A binder for this site on the HPt domain-containing protein from Arthrobacter had to meet two kinds of chemistry at once. The target's helices exposed a nonpolar surface of leucine, isoleucine, valine, phenylalanine and methionine, bordered by charged and polar groups that are costly to take out of water without a partner. A 70-residue helical minibinder was varied against this surface, and each mutant was built on and compared with the incumbent, the best design up to that point. All structures and binding outcomes were computed predictions, and none was measured.

The target sequence was: MAISGSAHPGDPSGDPPGEVASSGPRYGRGLSLGAQELPLLDVSVLEDLEEQLGQPDIAWNFASDYVSMWGLRQSRIVASIGREDRMAALDAVISLKVSSAMVGGLRLAHLAERLEATVRNGDLGEGADLLAGIAVHGRATVKELRLGYMRTHG

The starting binder was: LSPKLMKWVDLLEEFGKSDQGKDVAQTFLGKVAAYGNLSEDVLSKIENIKSLTPDEVKALSEEAIEEFLN

Co-folded model of the target and the binder:
Amino acid sequence: MAISGSAHPGDPSGDPPGEVASSGPRYGRGLSLGAQELPLLDVSVLEDLEEQLGQPDIAWNFASDYVSMWGLRQSRIVASIGREDRMAALDAVISLKVSSAMVGGLRLAHLAERLEATVRNGDLGEGADLLAGIAVHGRATVKELRLGYMRTHG
Amino acid sequence: LSPKLMKWVDLLEEFGKSDQGKDVAQTFLGKVAAYGNLSEDVLSKIENIKSLTPDEVKALSEEAIEEFLN
């Protein structure tokens, strides 16, 4: 998976001043738009774990488990928010936030952190946009883990 | 432990704040255990991770990684 938005030197294509046109909007107006400033996957996170432990299979198998659990994690978040179960929603969202951070899924971890705050505040107005962003970027993160990390490191 | 590994230990502590998080921590530490010769005391704590506080999950994570590396 390529992150669209490789830098173009001095691109004048009607973009906001002072920014590299590496990807779509740079501003955090909507969560899906703001999340584009973070990479879907920072492979150095898992590579550092491989190097520090000296056994790359540990990191690889953890990434494999993350990929396998994605659908269930997303389902738990959607269901718990839909039934307004704040405690279950926090449990599911925290699990997503931290597991995403551990595999280097920076964008998804950020979205999960934002959703966690929304659930704690009971402020559900932002929640639907966050859930939609999590669905889109979570599928992309899983694809990037599978094709960009696990295929080349396993 | 190196600073990079302490970041991972800190994440595993965060998992200790929820039941689903403890399941993830147990999965990770179980993989460490599969590739190392961890003491029975550490293996038992991993198996019973749901009974641990977040601070105890952090201490367990440090202990497991240290045993693995030594």

The first mutant, F68W, enlarged a ring in the binder's fourth helix that lay against target Leu53 and Ile58. The swap was predicted to weaken affinity greatly, and the starting design remained the incumbent. No reliable bound arrangement emerged, so the contacts of Trp68 could not be read. The indole may have been too large for the space that held a phenyl ring.

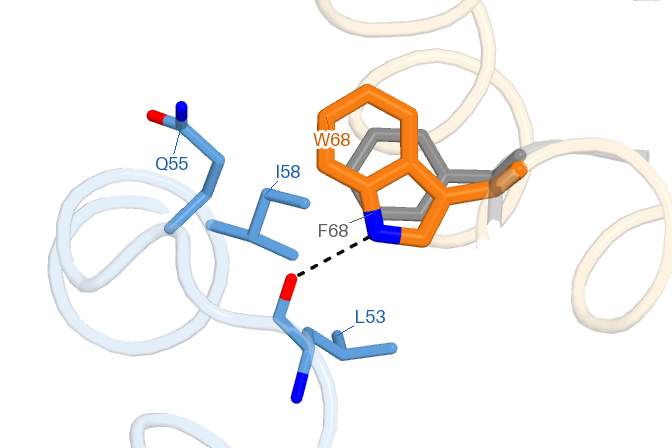
F68W beside target Leu53, Gln55 and Ile58, with the old side chain gray, the new one orange and target residues blue. These views use one predicted model apiece and draw its polar contacts as dashes; the text goes by what most predictions agree on, which may be fewer bonds.

K31H replaced a lysine in the binder's second helix that touched target Asn61 and Phe62 and formed a salt bridge with Asp65. It was judged likely to be a large improvement, and the mutant became the incumbent. His31 hydrogen-bonded to Asp65 and rested against Ile58 and Asn61. Elsewhere, binder Tyr35 moved its hydrogen bond from target Asn61 to Asp57, and binder Gln20 lost one to Asp91. The compact ring plausibly offered both a polar partner and a packing surface, with less flexibility to surrender than lysine.

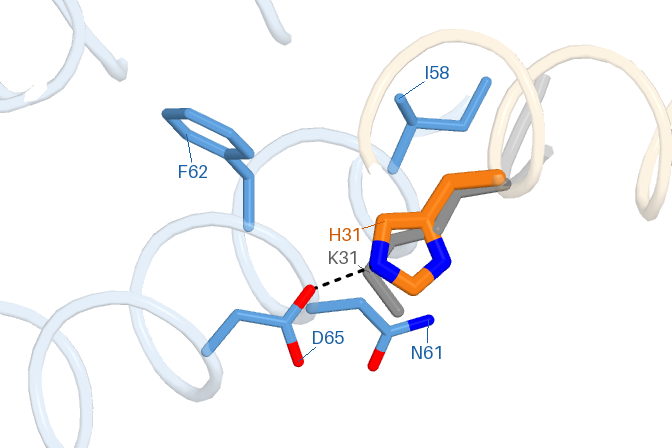
K31H with target Ile58, Asn61, Phe62 and Asp65.

W8V shrank a tryptophan in the binder's first helix that contacted target Val45, Leu49 and Met102. When the swap was introduced, predicted binding tightened, and it was carried forward with K31H. Val8 kept a contact with Leu49 alone. The lost contacts did not explain the gain, although a smaller side chain may have let the helix settle more easily.

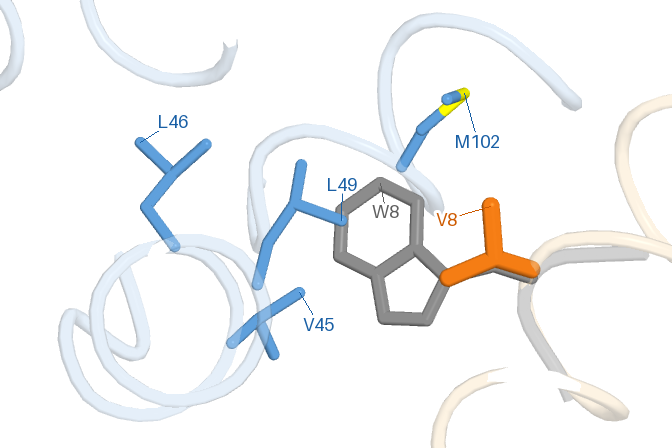
W8V with target Val45, Leu46, Leu49 and Met102.

T27K/V32M altered two residues of the binder's second helix: Thr27, which grazed target Asp65, and Val32, which lay against Ile58. In this mutant, the modelled hold on the target was about the same, and neither swap was kept. Lys27 reached target Met69 and Met32 stayed on Ile58, while binder Tyr35 lost its contact with Ile58. The longer side chains seemed to redistribute packing without improving it.

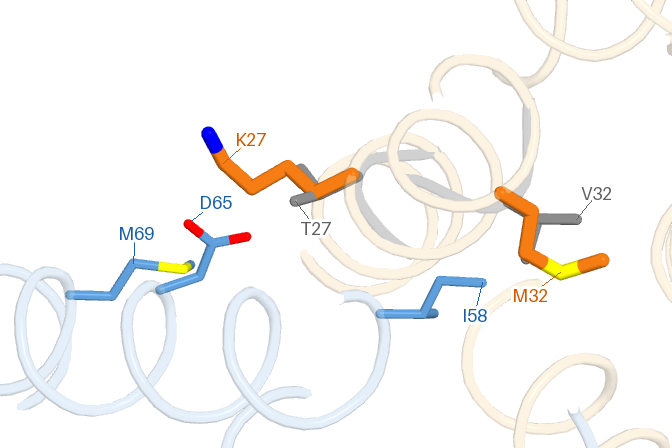
T27K/V32M with target Ile58, Asp65 and Met69.

D19M removed a binder aspartate that hydrogen-bonded through its backbone to target Asp91 while placing two negative charges close together. Computed affinity was left much as it was, and the incumbent stood. Met19 only brushed Asp91, so any relief of repulsion may have been offset by the lost hydrogen bond.

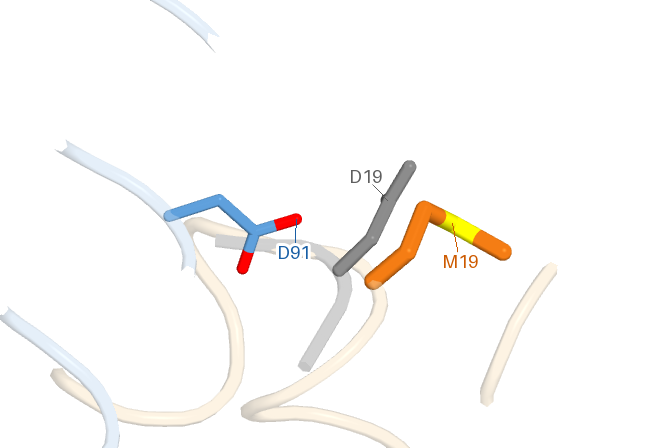
D19M beside target Asp91.

S2D/I65L changed binder Ser2, a loop residue hydrogen-bonded to target Gln52, and binder Ile65, which made slight contact with Leu53 from the fourth helix. The pair was predicted to be a wash and was set aside. Asp2 touched Gln52 without the hydrogen bond, and Leu65 remained at the edge of Leu53, suggesting that both positions were peripheral.

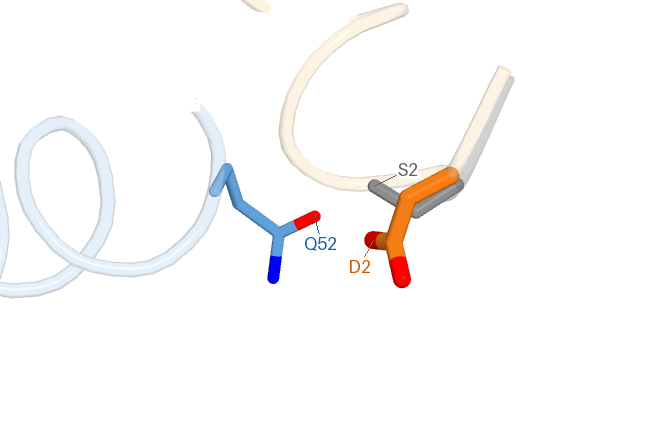
The S2D swap beside target Gln52.

L11P/V24F replaced binder Leu11, which lay on target Val98, Ala101 and Met102 from the first helix, and binder Val24, which met Phe62 from the second. With both swaps introduced, modelled binding became far looser, and the mutant was discarded. Pro11 barely reached Val98, Phe24 contacted target Phe62, Tyr66 and Ser99, and binder Leu5 left Leu53. Proline lacks the backbone hydrogen that a helix uses and could have distorted this one, but crowding by Phe24 could not be excluded.

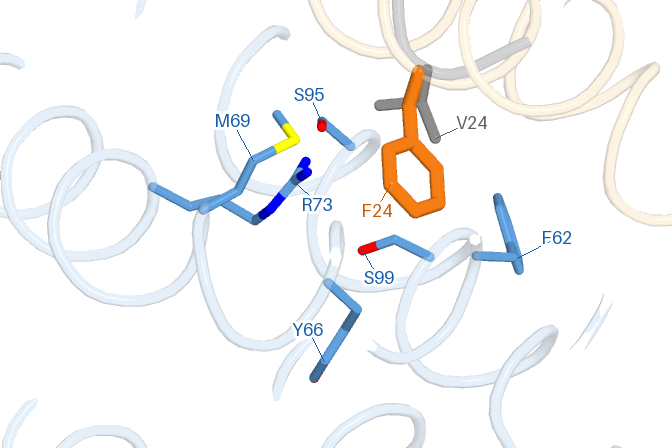
The V24F swap with target Phe62, Tyr66, Met69, Arg73, Ser95 and Ser99.

F28A stripped the binder's second helix of a ring that spanned target Leu49, Ile58, Phe62 and Met102. The mutant's predicted hold was far weaker, so Phe28 was retained. The binder could no longer be placed on the target with confidence. A methyl group presumably left the middle of the nonpolar surface unfilled.

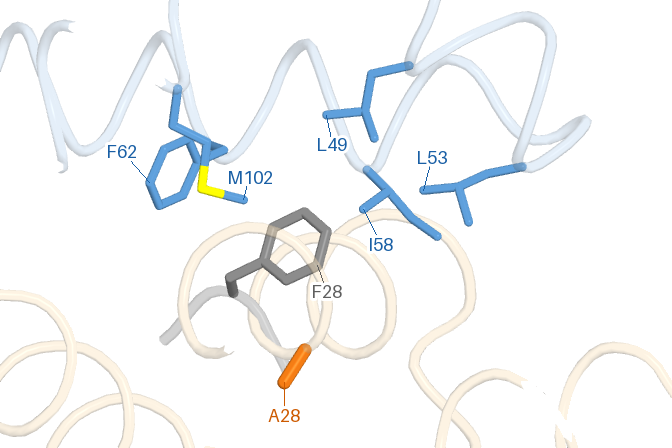
F28A laid onto the earlier design's pose, with target Leu49, Leu53, Ile58, Phe62 and Met102.

F15A/T27G truncated binder Phe15, which contacted target Val98, Ser99 and Met102 from the first helix, together with Thr27 at the fringe of target Asp65. The pair improved predicted affinity and joined K31H and W8V in the incumbent. Ala15 touched only Val98, and Gly27 had no persistent contact. Binder Glu14 gained packing against Lys97, and binder Ser18 and Gln20 gained hydrogen bonds to Asp91, the former to its backbone, while Leu11 lost Val98. Removing the ring may have let these polar groups seat better, although neither swap was tested alone.

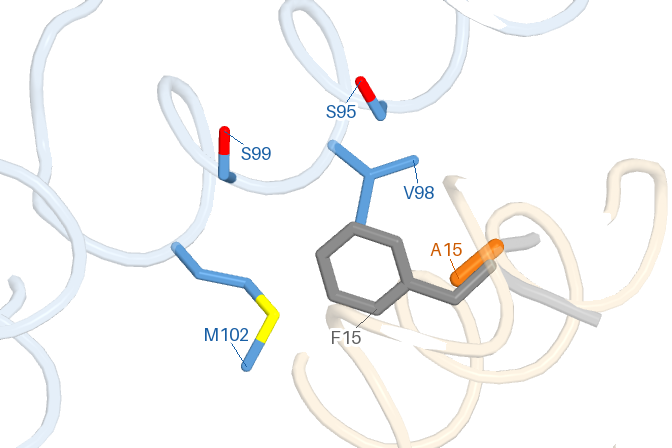
The F15A swap with target Ser95, Val98, Ser99 and Met102.

V8M lengthened binder Val8, which by then only skimmed target Leu49 and Met102. It appeared likely to make little difference, and valine stayed. Met8 lay more fully against both residues, yet extra contact at this position again brought no benefit. A flexible chain was apparently accommodated more easily than the bulky, rigid tryptophan had been.

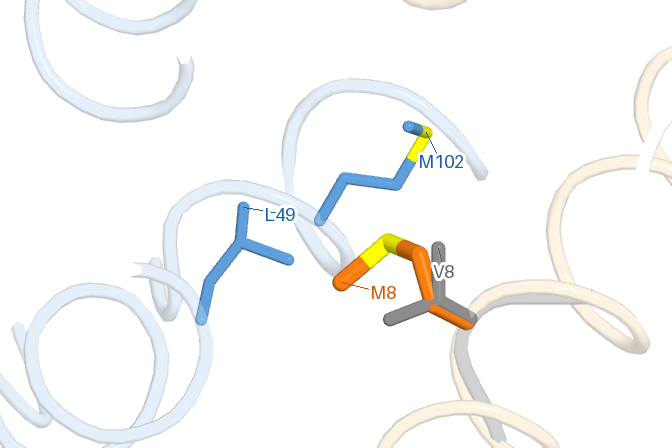
V8M with target Leu49 and Met102.

L69V shortened a leucine in the binder's fourth helix that rested on target Leu53. On making this swap, computed binding held steady, and the incumbent was retained. Val69 still met Leu53, while binder Tyr35 gained a hydrogen bond to Asn61 and binder Phe68 a contact with Gln55. A smaller nonpolar group seemed sufficient here.

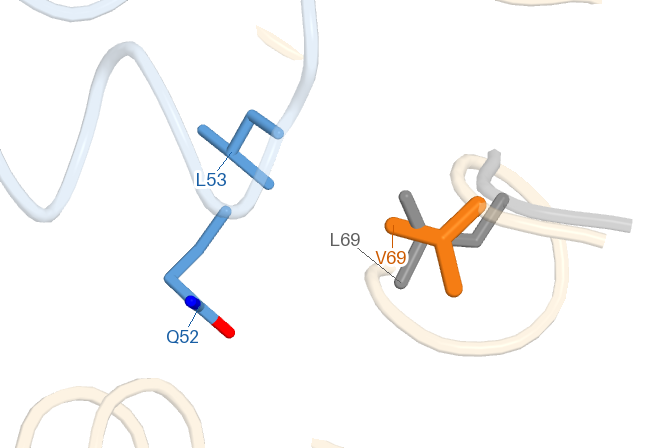
L69V with target Gln52 and Leu53.

L5D put a carboxylate in place of a leucine in the binder's first helix that contacted target Gln52 and Leu53. In this mutant, the predicted hold was essentially unchanged, and the swap was not adopted. Asp5 made no lasting contact, binder Ser2 lost its hydrogen bond to Gln52, and binder Lys4 lost its packing and salt bridge with Asp48. Binder Leu1 instead reached Gln52, and Met6 reached both Gln52 and Leu53, so a rearranged amino terminus may have compensated.

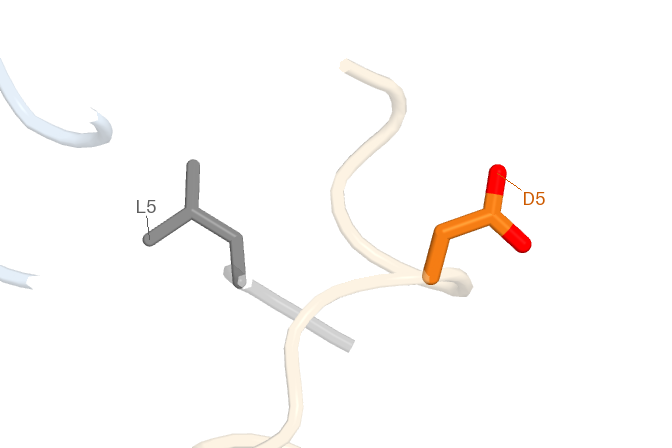
L5D with the old binder laid onto the new pose and no target residue near enough to draw.

L11E/E14R changed two residues of the binder's first helix. Leu11 lay against target Ala101 and Met102, while Glu14 touched Val98, formed a salt bridge with Lys97 and sat near the like charge of Glu116. The pair sharply weakened computed affinity and was dropped. Glu11 contacted only Met102, and Arg14 brought a positive charge close to Lys97. Among other shifts, binder Ser2 lost its hydrogen bond to Gln52 and binder Ser18 its contact with Ile94. Charge on a nonpolar patch and repulsion from Lys97 were both plausible causes, and this mutant did not separate them.

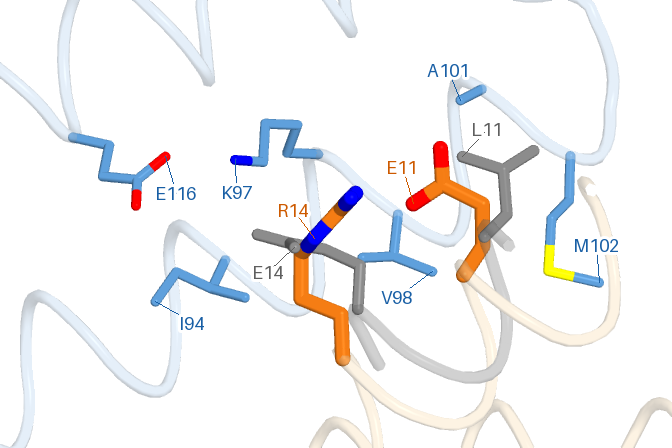
L11E/E14R with target Ile94, Lys97, Val98, Ala101, Met102 and Glu116.

L11F exchanged the same binder leucine, on target Ala101 and Met102, for an aromatic residue. The prediction was a wash, and leucine was kept. Phe11 touched the same partners, consistent with a patch that accepted nonpolar side chains of more than one shape.

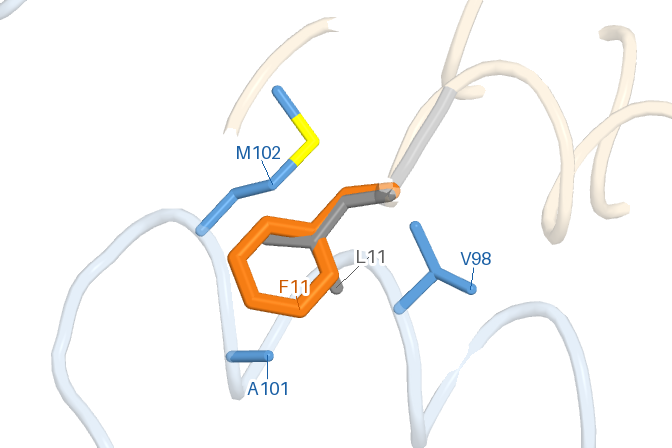
L11F with target Val98, Ala101 and Met102.

K4H/E14D altered both salt bridges from the binder's first helix to the target: Lys4 paired with Asp48 and touched Gln52, and Glu14 paired with Lys97 and touched Val98. With these swaps in place, predicted binding stayed about level, and the incumbent stood. His4 retained contact with Asp48 and Gln52, whereas Asp14 only grazed Ile94 and Val98. Neither bridge survived, suggesting that these ion pairs contributed little, perhaps because water competed for the charges.

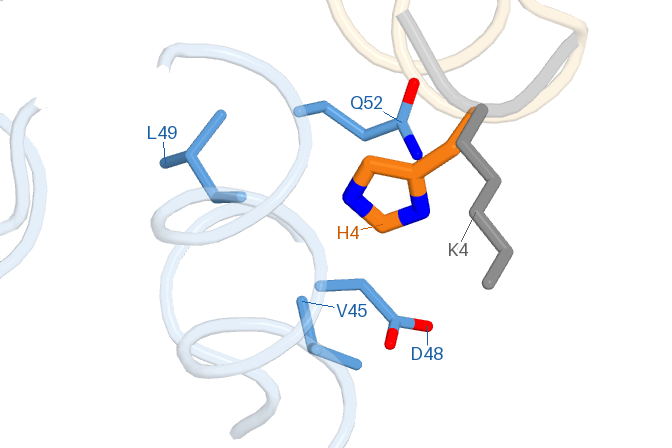
The K4H swap with target Val45, Asp48, Leu49 and Gln52.

L69M substituted an unbranched chain for the binder leucine on target Leu53. The mutant's modelled hold was about the same, and the swap was not carried forward. The new methionine made only a glancing contact with target Gln52. Together with L69V, this implied that little depended on the exact packing at this position.

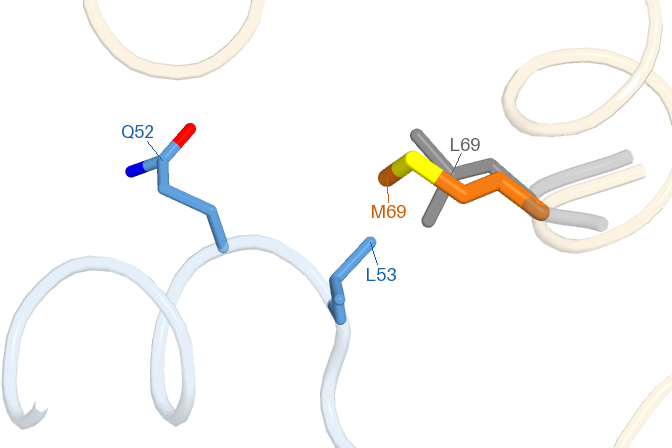
L69M with target Gln52 and Leu53.

Y35F removed the hydroxyl from a tyrosine in the binder's second helix that lay across target Gln55, Asp57 and Ile58 and hydrogen-bonded to Asp57. The swap left predicted affinity essentially as it was, and tyrosine remained. Phe35 kept the same packing without the hydrogen bond, so the hydroxyl appeared dispensable.

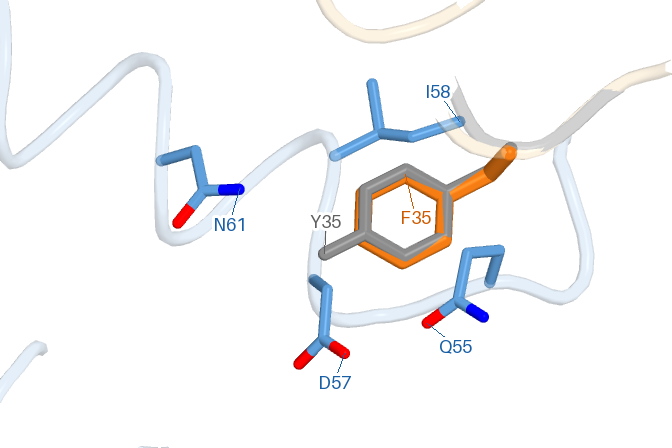
Y35F with target Gln55, Asp57, Ile58 and Asn61.

The best design overall carried W8V/F15A/T27G/K31H. It was predicted to bind far better than the starting binder, and its interface was modelled with confidence.

Its sequence was: LSPKLMKVVDLLEEAGKSDQGKDVAQGFLGHVAAYGNLSEDVLSKIENIKSLTPDEVKALSEEAIEEFLN

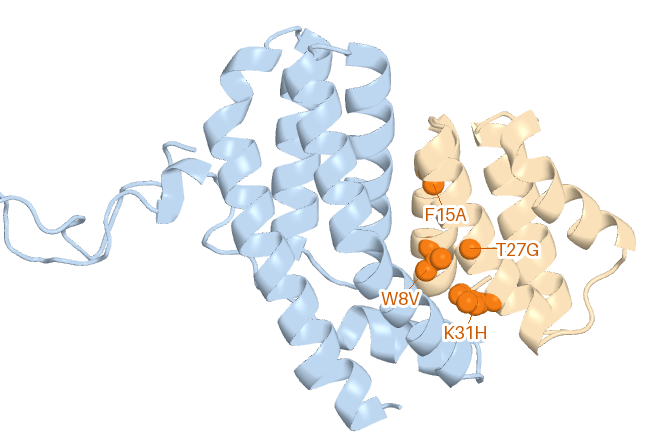
The whole final complex, with the target pale blue, the binder pale orange and the side chains that differ from the start as orange spheres.

Taken together, the predictions favored a binder with a nonpolar center of closely matched size. Binder Phe28 spanned target Leu49, Ile58, Phe62 and Met102, and binder Phe68 covered Leu53 and Ile58. A phenyl ring suited both positions, whereas alanine at 28 and tryptophan at 68 were strongly disfavored. Binder position 11 accepted leucine or phenylalanine against Ala101 and Met102. At position 31, histidine, which packed beside target Ile58 and hydrogen-bonded to Asp65, was much preferred to lysine. Less bulk was favored elsewhere on the binder's first helix, with valine or methionine at 8 and with alanine at 15, the latter shown only alongside glycine at 27.

At the polar border, the favored design gathered hydrogen bonds from Ser18, Asp19 and Gln20 around target Asp91, with Gln20 also reaching Arg76, although Asp19 was replaceable and the other two were not varied. The binder's termini, the salt bridges from positions 4 and 14 and the hydroxyl of Tyr35 all tolerated change. The predictions argued against proline at 11 combined with phenylalanine at 24, and against an acid at 11 combined with a positive charge facing target Lys97. They gave no reason to enlarge a side chain merely to add contacts.